# Reshaping a minibinder for RecX, variant by variant

The target is regulatory protein RecX from Bacteroidota.

Target sequence: MTSTDTEEIMRNKAEIYCAAAERCLSDVTSKLIQWGASPEAMERILSHLLEERYLDEKRYAQAFVRDKYRFNGWGRLKIAMALRQKGIPNEPIDAGLNEIDEREYRQTLKALLQRKRKTVKGKTAYEQNGKLIRLALGKGYEMNEILRVLKQPTDEDSLE

Starting minibinder: MPGLTPKERRAKRAEIIMIIRQVVIAIKAMLENLKRSRNEKEAINYIRLYLDLARELLDELEEV

The predicted pose of the binder on its target:
């Protein structure tokens, strides 16, 4: 088997890998290294996958945003941070985040805070709100969104 | 002993820094509008809350 035949085999495997699910560049790079691709073969295969749209950073970011927002309850800040750690540029990240339905986003945050308020311990509303803010920030929600939700009236505040 | 891998440690530190940035934004906004506050005592209490949270987060950052 010549080096050209080996590279063609790896390229075909990479195409199948990308067809199975959305992949980012780092995912494919790791697979190519695992398969023994030289740096030069890897560059050609990656360029091919990008040119033929097997890889698409905007498409990847959109899928990642939808998954994390809807199924993991992450806020925009945490989603963006995770995508940056995968090497996705800011433009695709921002495009994906901008597709989030603002009403759904706020309702998800509201539901989280309402659920957590029932279990949070604190002698005052001030102390309880501090713990809720910490929790929501950890999920990656923006401070202005958290404060907007917490200003809504509730009958459950207690100073016992 | 720490149970975090180097990758997990970097992710945790990035998360803490992200939260600190949001807390600083809130403190700055509250300070800029303090003289226009209708309830200055309540505003100062929230600033104190945010400062306490920032202190706790810095302690966590040193531990990671």
């Amino acid at each position: 088997m010549t080096s050209t035949d080996t590279e063609e085999i790896m390229r075909n495997k990479a195409e199948i890998y990308c067809a199975a699910a959305e992949r980012c560049l780092s995912d494919v790079t790791s697979k190519l290294i695992q398969w023994g691709a030289s740096p030069e073969a890897m560059e050609r295969i990656l360029s091919h996958l990008l040119e033929e749209r097997y890889l698409d950073e905007k498409r990847y970011a959109q899928a990642f945003v939808r998954d994390k927002y809807r199924f993991n309850g992450w806020g925009r800040l945490k989603i963006a941070m995770a995508l940056r750690q995968k090497g996705i540029p800011n433009e695709p990240i921002d495009a994906g985040l901008n597709e989030i339905d603002e009403r759904e986003y706020r309702q998800t945050l509201k539901a989280l805070l309402q659920r957590k308020r029932k279990t949070v311990k604190g002698k005052t509303a001030y102390e309880q709100n501090g713990k809720l803010i910490r929790l929501a920030l950890g999920k990656g929600y923006e401070m202005n969104e958290i404060l907007r939700v917490l200003k809504q009236p509730t009958d459950e505040d207690s100073l016992e | 002993m720490p149970g975090l891998t180097p990758k997990e440690r970097r992710a945790k530190r990035a998360e803490i820094i992200m939260i600190i940035r949001q807390v600083v934004i809130a403190i700055k906004a509250m300070l800029e509008n303090l003289k226009r506050s209708r309830n200055e005592k309540e505003a100062i209490n929230y600033i104190r809350l945010y400062l306490d949270l920032a202190r706790e987060l810095l302690d966590e950052l040193e531990e990671v």

All structures and binding outcomes here are computational estimates, and none has been measured.

## 1. Position 22

What happens on changing the binder's glutamine 22 to valine, in its first helix?

Result: The variant is expected to be a weaker binder than the starting design, which remains the incumbent. Valine still rests against target Leu77 and Leu137 but cannot reproduce glutamine's hydrogen bond to the backbone of target Met143, a plausible cause. Elsewhere, binder Tyr50 gains contact with Met143, while binder Glu56 loses its salt bridge to target Arg134.

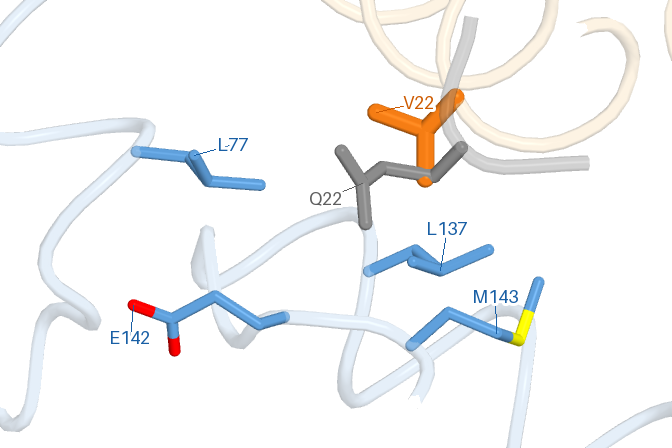
Glutamine 22 (gray) to valine (orange), with target Leu77, Leu137, Glu142 and Met143 in blue. Only one of the repeated predictions is pictured each time, with dashes for its possible hydrogen bonds; some don't hold up in repeat predictions, and the text doesn't count them.

## 2. Positions 53 and 60

How about leucine 53 to glutamate with glutamate 60 to tyrosine, both in the second helix?

Result: The pair is predicted to diminish binding sharply. In the incumbent, Leu53 lies against target Arg134 and Glu60 pairs with its charge. The variant cannot be placed reliably on the target, and either replacement could be responsible.

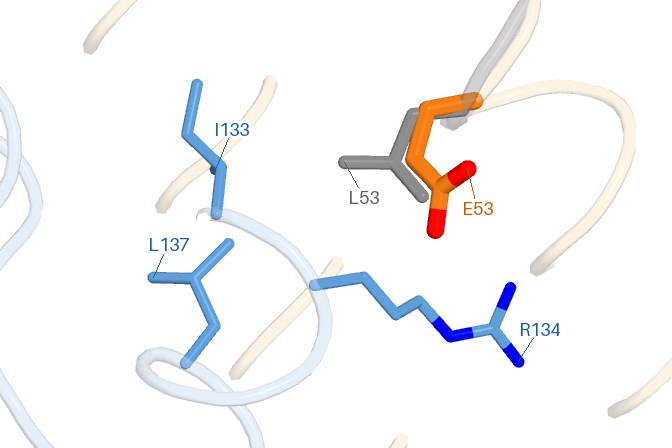
Leucine 53 to glutamate, overlaid on the incumbent's pose beside target Ile133, Arg134 and Leu137.

## 3. Position 49

What does changing leucine 49 to phenylalanine do in the second helix?

Result: A weaker binder is expected. Both side chains sit against target Tyr126 and Gly130, and binder Tyr50 adds a contact with target Met143, so the contacts do not explain the decline.

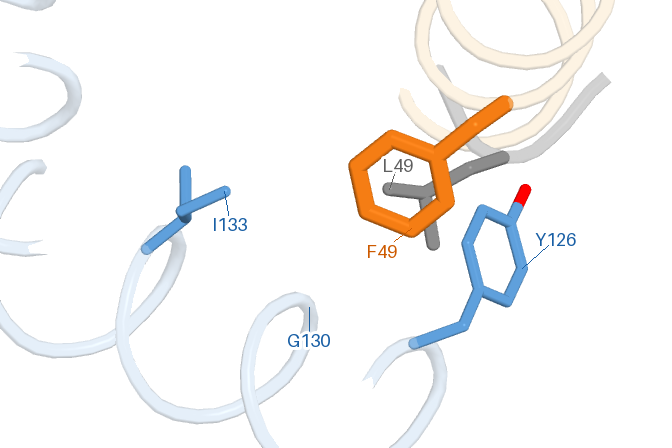
Leucine 49 to phenylalanine, with target Tyr126, Gly130 and Ile133.

## 4. Positions 19 and 23

How does the first helix take isoleucine 19 to methionine plus valine 23 to aspartate?

Result: These replacements are predicted to diminish binding. Binder Ile19 originally leans on target Leu137, while Val23 grazes target Leu137 and Met143. The new arrangement is uncertain. Aspartate's charge may suit those nonpolar neighbors poorly, but its effect cannot be separated from methionine's.

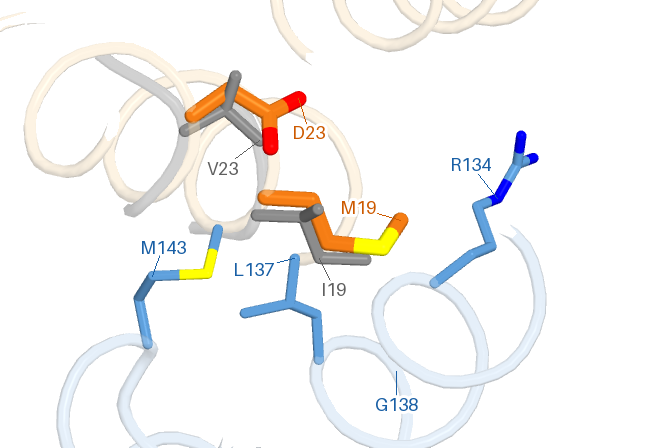
Isoleucine 19 to methionine and valine 23 to aspartate, overlaid on the incumbent's pose near target Arg134, Leu137, Gly138 and Met143.

## 5. Positions 45 and 56

What follows from asparagine 45 to glutamate and glutamate 56 to leucine, in the second helix?

Result: This variant is expected to be a much weaker binder. The incumbent's Asn45 only brushes target Tyr126, whereas its Glu56 forms a salt bridge with target Arg134. Leucine cannot supply that charge, though with two replacements and no dependable model of the complex, the cause stays open.

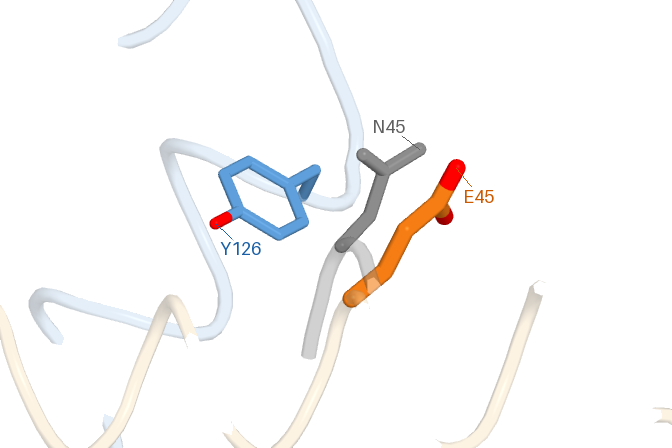
Asparagine 45 to glutamate, beside target Tyr126.

## 6. Position 14

What is the effect of alanine 14 to serine, in the first helix?

Result: Predicted binding is essentially unchanged, and the incumbent stays. Alanine sits against target Met81, while the more polar serine just skims Met81 and target Gln85. This small contact apparently contributes little.

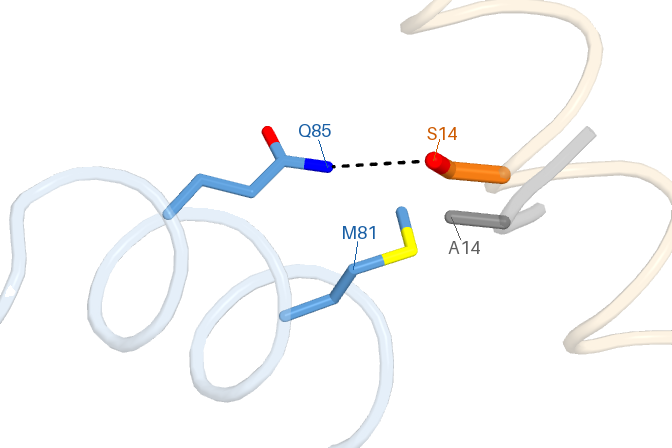
Alanine 14 to serine, with target Met81 and Gln85.

## 7. Position 18

One turn along, what about methionine 18 to histidine?

Result: The replacement is predicted to diminish binding greatly. Methionine nestles against target Leu77 and Met81, and the variant has no trustworthy placement. A flexible, oily chain probably fits that patch better than a rigid, polar ring.

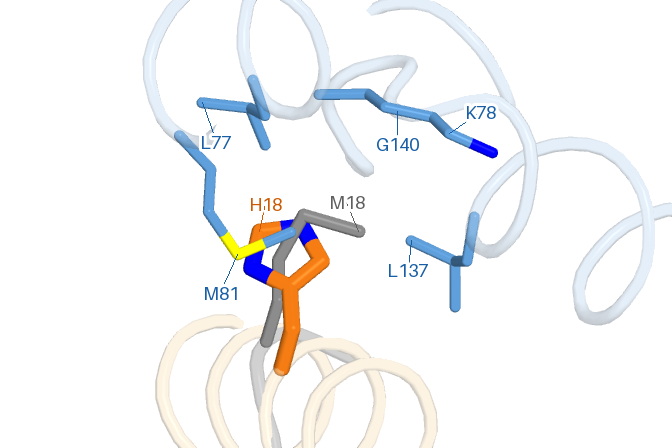
Methionine 18 to histidine, with target Leu77, Lys78, Met81 and Leu137.

## 8. Positions 40 and 45

How does the second helix respond to glutamate 40 to proline with asparagine 45 to glycine?

Result: Binding is expected to stay about level, and neither replacement is kept. Position 40 has no lasting target contact either way, and position 45 still grazes target Tyr126. Binder Met30 gains contact with target Pro153, while the salt bridges from binder Glu15 to target Lys78 and binder Glu56 to target Arg134 disappear, so those bridges seem dispensable in this setting.

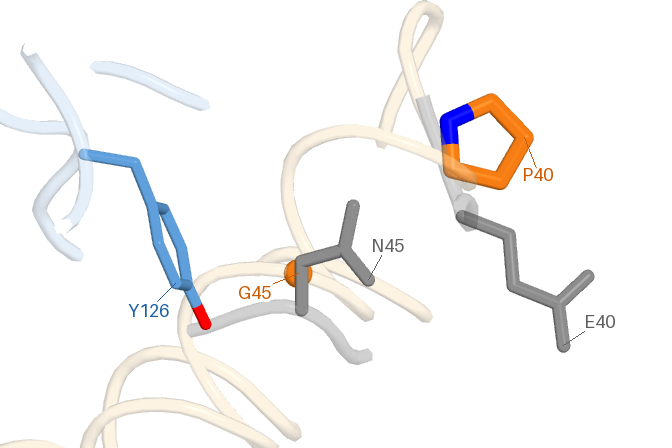
Asparagine 45 to glycine and glutamate 40 to proline, with target Tyr126.

## 9. Position 60

What comes of changing glutamate 60 to arginine, late in the second helix?

Result: A far weaker binder is expected. Glutamate forms a salt bridge with target Arg134, whereas arginine would bring a like charge to it. Repulsion is a reasonable inference, although the variant's contacts cannot be modelled with confidence.

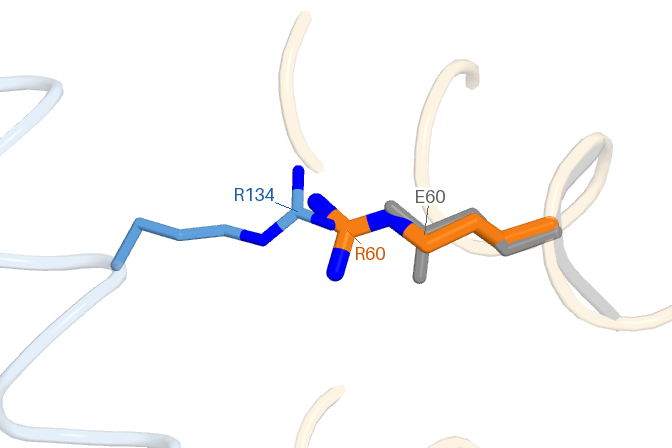
Glutamate 60 to arginine, overlaid on the incumbent's pose beside target Arg134.

## 10. Position 19

Back in the first helix, what about isoleucine 19 to lysine?

Result: The variant is expected to be a much stronger binder and becomes the incumbent. Like isoleucine, lysine lies against target Leu137, presumably using the hydrocarbon stretch below its charged tip. Binder Gln22 and Ile25 gain packing against target Met143, which suggests that the helix settles more snugly. The salt bridge from binder Glu60 to target Arg134 is lost, so its absence alone is unlikely to explain the earlier results at position 60.

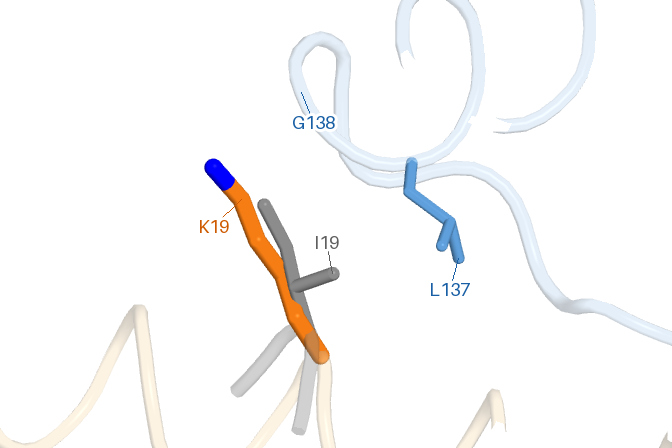
Isoleucine 19 to lysine, with target Leu137 and Gly138.

## 11. Positions 15 and 56

With Lys19 in the binder, what do glutamate 15 to glutamine and glutamate 56 to lysine do?

Result: Together they are predicted to diminish binding severely. The glutamates, one on each helix, form salt bridges with target Lys78 and Arg134 respectively. Neutralizing one and reversing the other probably spoils the charge match, but no reliable complex emerges and neither replacement can be singled out.

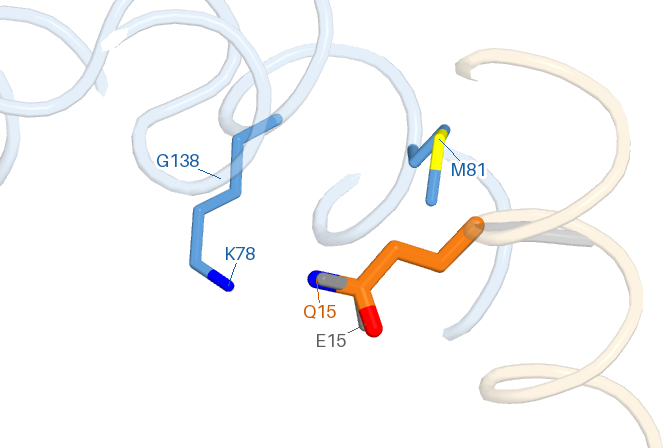
Glutamate 15 to glutamine, overlaid on the incumbent's pose near target Lys78, Met81 and Gly138.

## 12. Positions 23 and 32

How do valine 23 to alanine and glutamate 32 to glutamine fare in the first helix?

Result: The expectation is a much weaker binder. In the incumbent, Val23 lightly touches target Leu137 and Met143, and Glu32 rests on target Ser158. The variant's position is unresolved, and these modest contacts do not explain so large a drop.

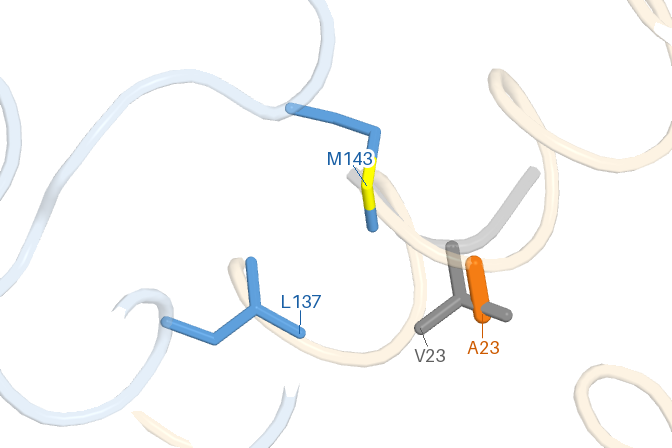
Valine 23 to alanine, overlaid on the incumbent's pose beside target Leu137 and Met143.

## 13. Position 56

What does glutamate 56 to valine do on its own?

Result: It is predicted to diminish binding steeply. Valine cannot form the salt bridge to target Arg134, and the variant finds no convincing fit. All three variants that replace binder Glu56 fare badly, suggesting that a negative charge is favored here. Valine's low tendency to form helices may add to the cost.

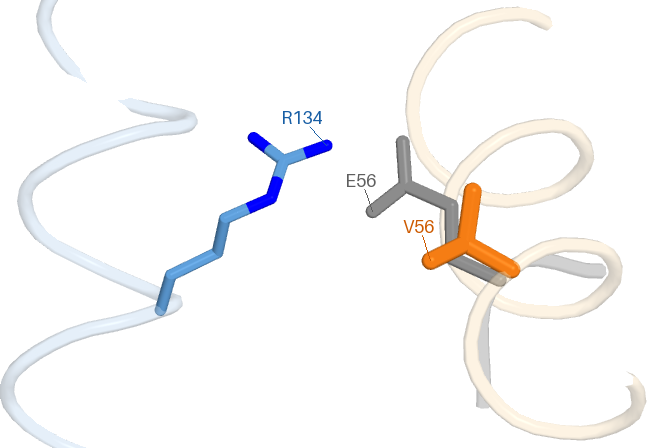
Glutamate 56 to valine, overlaid on the incumbent's pose beside target Arg134.

## 14. Position 26

What happens with alanine 26 to valine, in the first helix?

Result: This is expected to be a far weaker binder. Alanine's methyl group sits against target Met143. The new contacts are uncertain, but valine's branched side chain may be too bulky for the space.

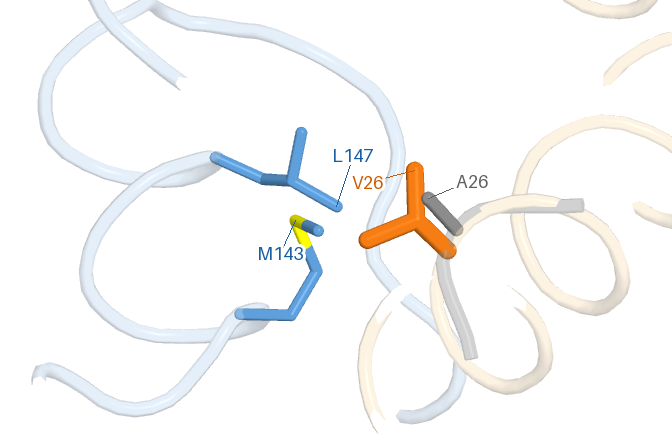
Alanine 26 to valine, overlaid on the incumbent's pose near target Met143 and Leu147.

## 15. Positions 33 and 43

What about asparagine 33 to glutamate in the first helix, with alanine 43 to valine in the second?

Result: The combination is predicted to diminish binding. Binder position 33 meets target Pro153 before and after, and position 43 makes no consistent target contact in either form. The contacts leave this outcome unexplained.

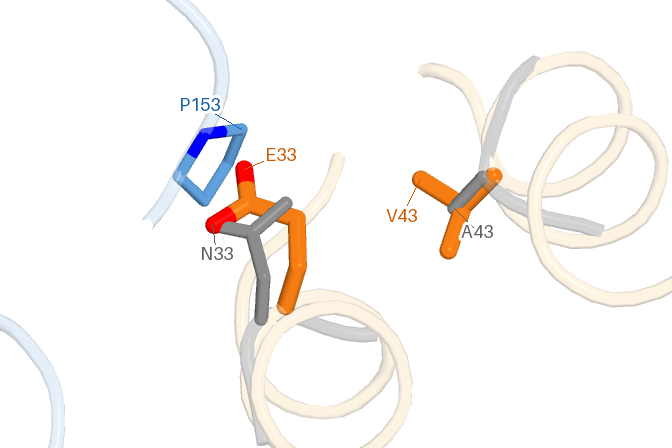
Asparagine 33 to glutamate and alanine 43 to valine, with target Pro153.

## 16. Positions 26 and 50

How do alanine 26 to glycine and tyrosine 50 to phenylalanine play out, one on each helix?

Result: The pair is predicted to boost binding, and both replacements join Lys19 in the new incumbent. Binder Tyr50 only skims target Ile133 and Leu147, whereas Phe50 settles against target Ile133 and Met143. Binder Gly26 merely brushes Met143 and Leu147, and binder Gln22 gives up its packing against Met143. Removing a methyl and a hydroxyl may let the ring reach this nonpolar patch, though neither replacement is tested alone.

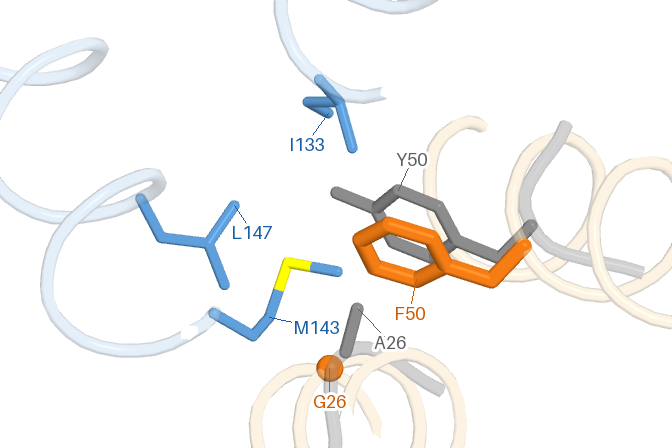
Tyrosine 50 to phenylalanine and alanine 26 to glycine, with target Ile133, Met143 and Leu147.

## 17. Position 22

What is the effect of glutamine 22 to tryptophan, in the first helix?

Result: A much weaker binder is expected. Glutamine lies against target Leu77 and Leu137 and hydrogen bonds to the backbone of target Met143, while the tryptophan variant cannot be positioned reliably. Since the smaller valine also loses ground, the site probably favors glutamine's slim shape and polar tip.

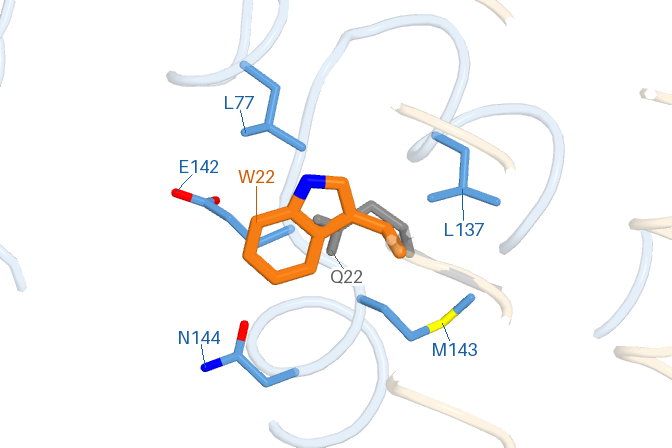
Glutamine 22 to tryptophan, with target Leu77, Leu137, Glu142, Met143 and Asn144.

## What RecX wants from a binder

The best design overall carries isoleucine 19 to lysine, alanine 26 to glycine and tyrosine 50 to phenylalanine. It is expected to be a much stronger binder than the start, and its interface is modelled with confidence.

Final sequence: MPGLTPKERRAKRAEIIMKIRQVVIGIKAMLENLKRSRNEKEAINYIRLFLDLARELLDELEEV

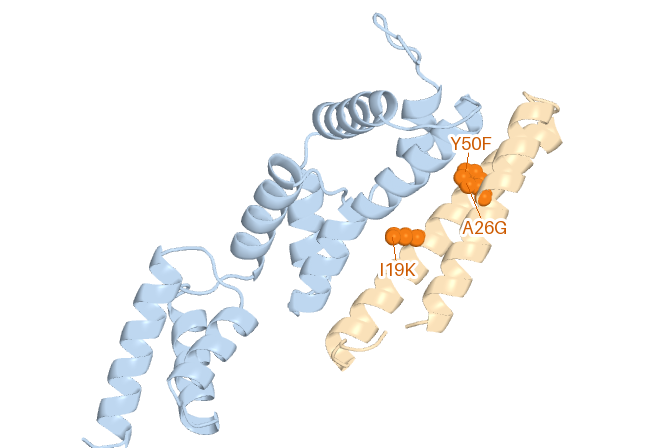
The final complex, with the target pale blue, the binder pale orange and side chains that differ from the start as orange spheres.

On the binder's first helix, the predictions favor side chains that cover the target's nonpolar Leu77, Met81, Leu137 and Met143. That means a flexible methionine at 18, a long lysine at 19, isoleucine at 25 and a glutamine at 22 that also hydrogen bonds to the target backbone. Binder Glu15 ends up resting against target Met81.

On the second helix, they favor phenylalanine at 50 against target Ile133 and Met143, paired with glycine at 26 on the first. Binder Leu49 covers target Tyr126 and Gly130, while binder Leu53 and Glu56 meet target Arg134 with packing and an opposite charge. In the final model, the backbones of binder Asn45 and Leu49 also hydrogen bond to target Tyr126. Binder Tyr46, never varied, lies against target Tyr126 and Ile133 and hydrogen bonds to target Asn129.

The predictions tolerate the replacements tried at binder positions 14 and 40, and glycine at 45. They argue against histidine at 18, hydrophobic substitutes for Gln22, extra bulk at 26 or 49, removing the acid at 56, and a positive charge at 60 facing the target's Arg134.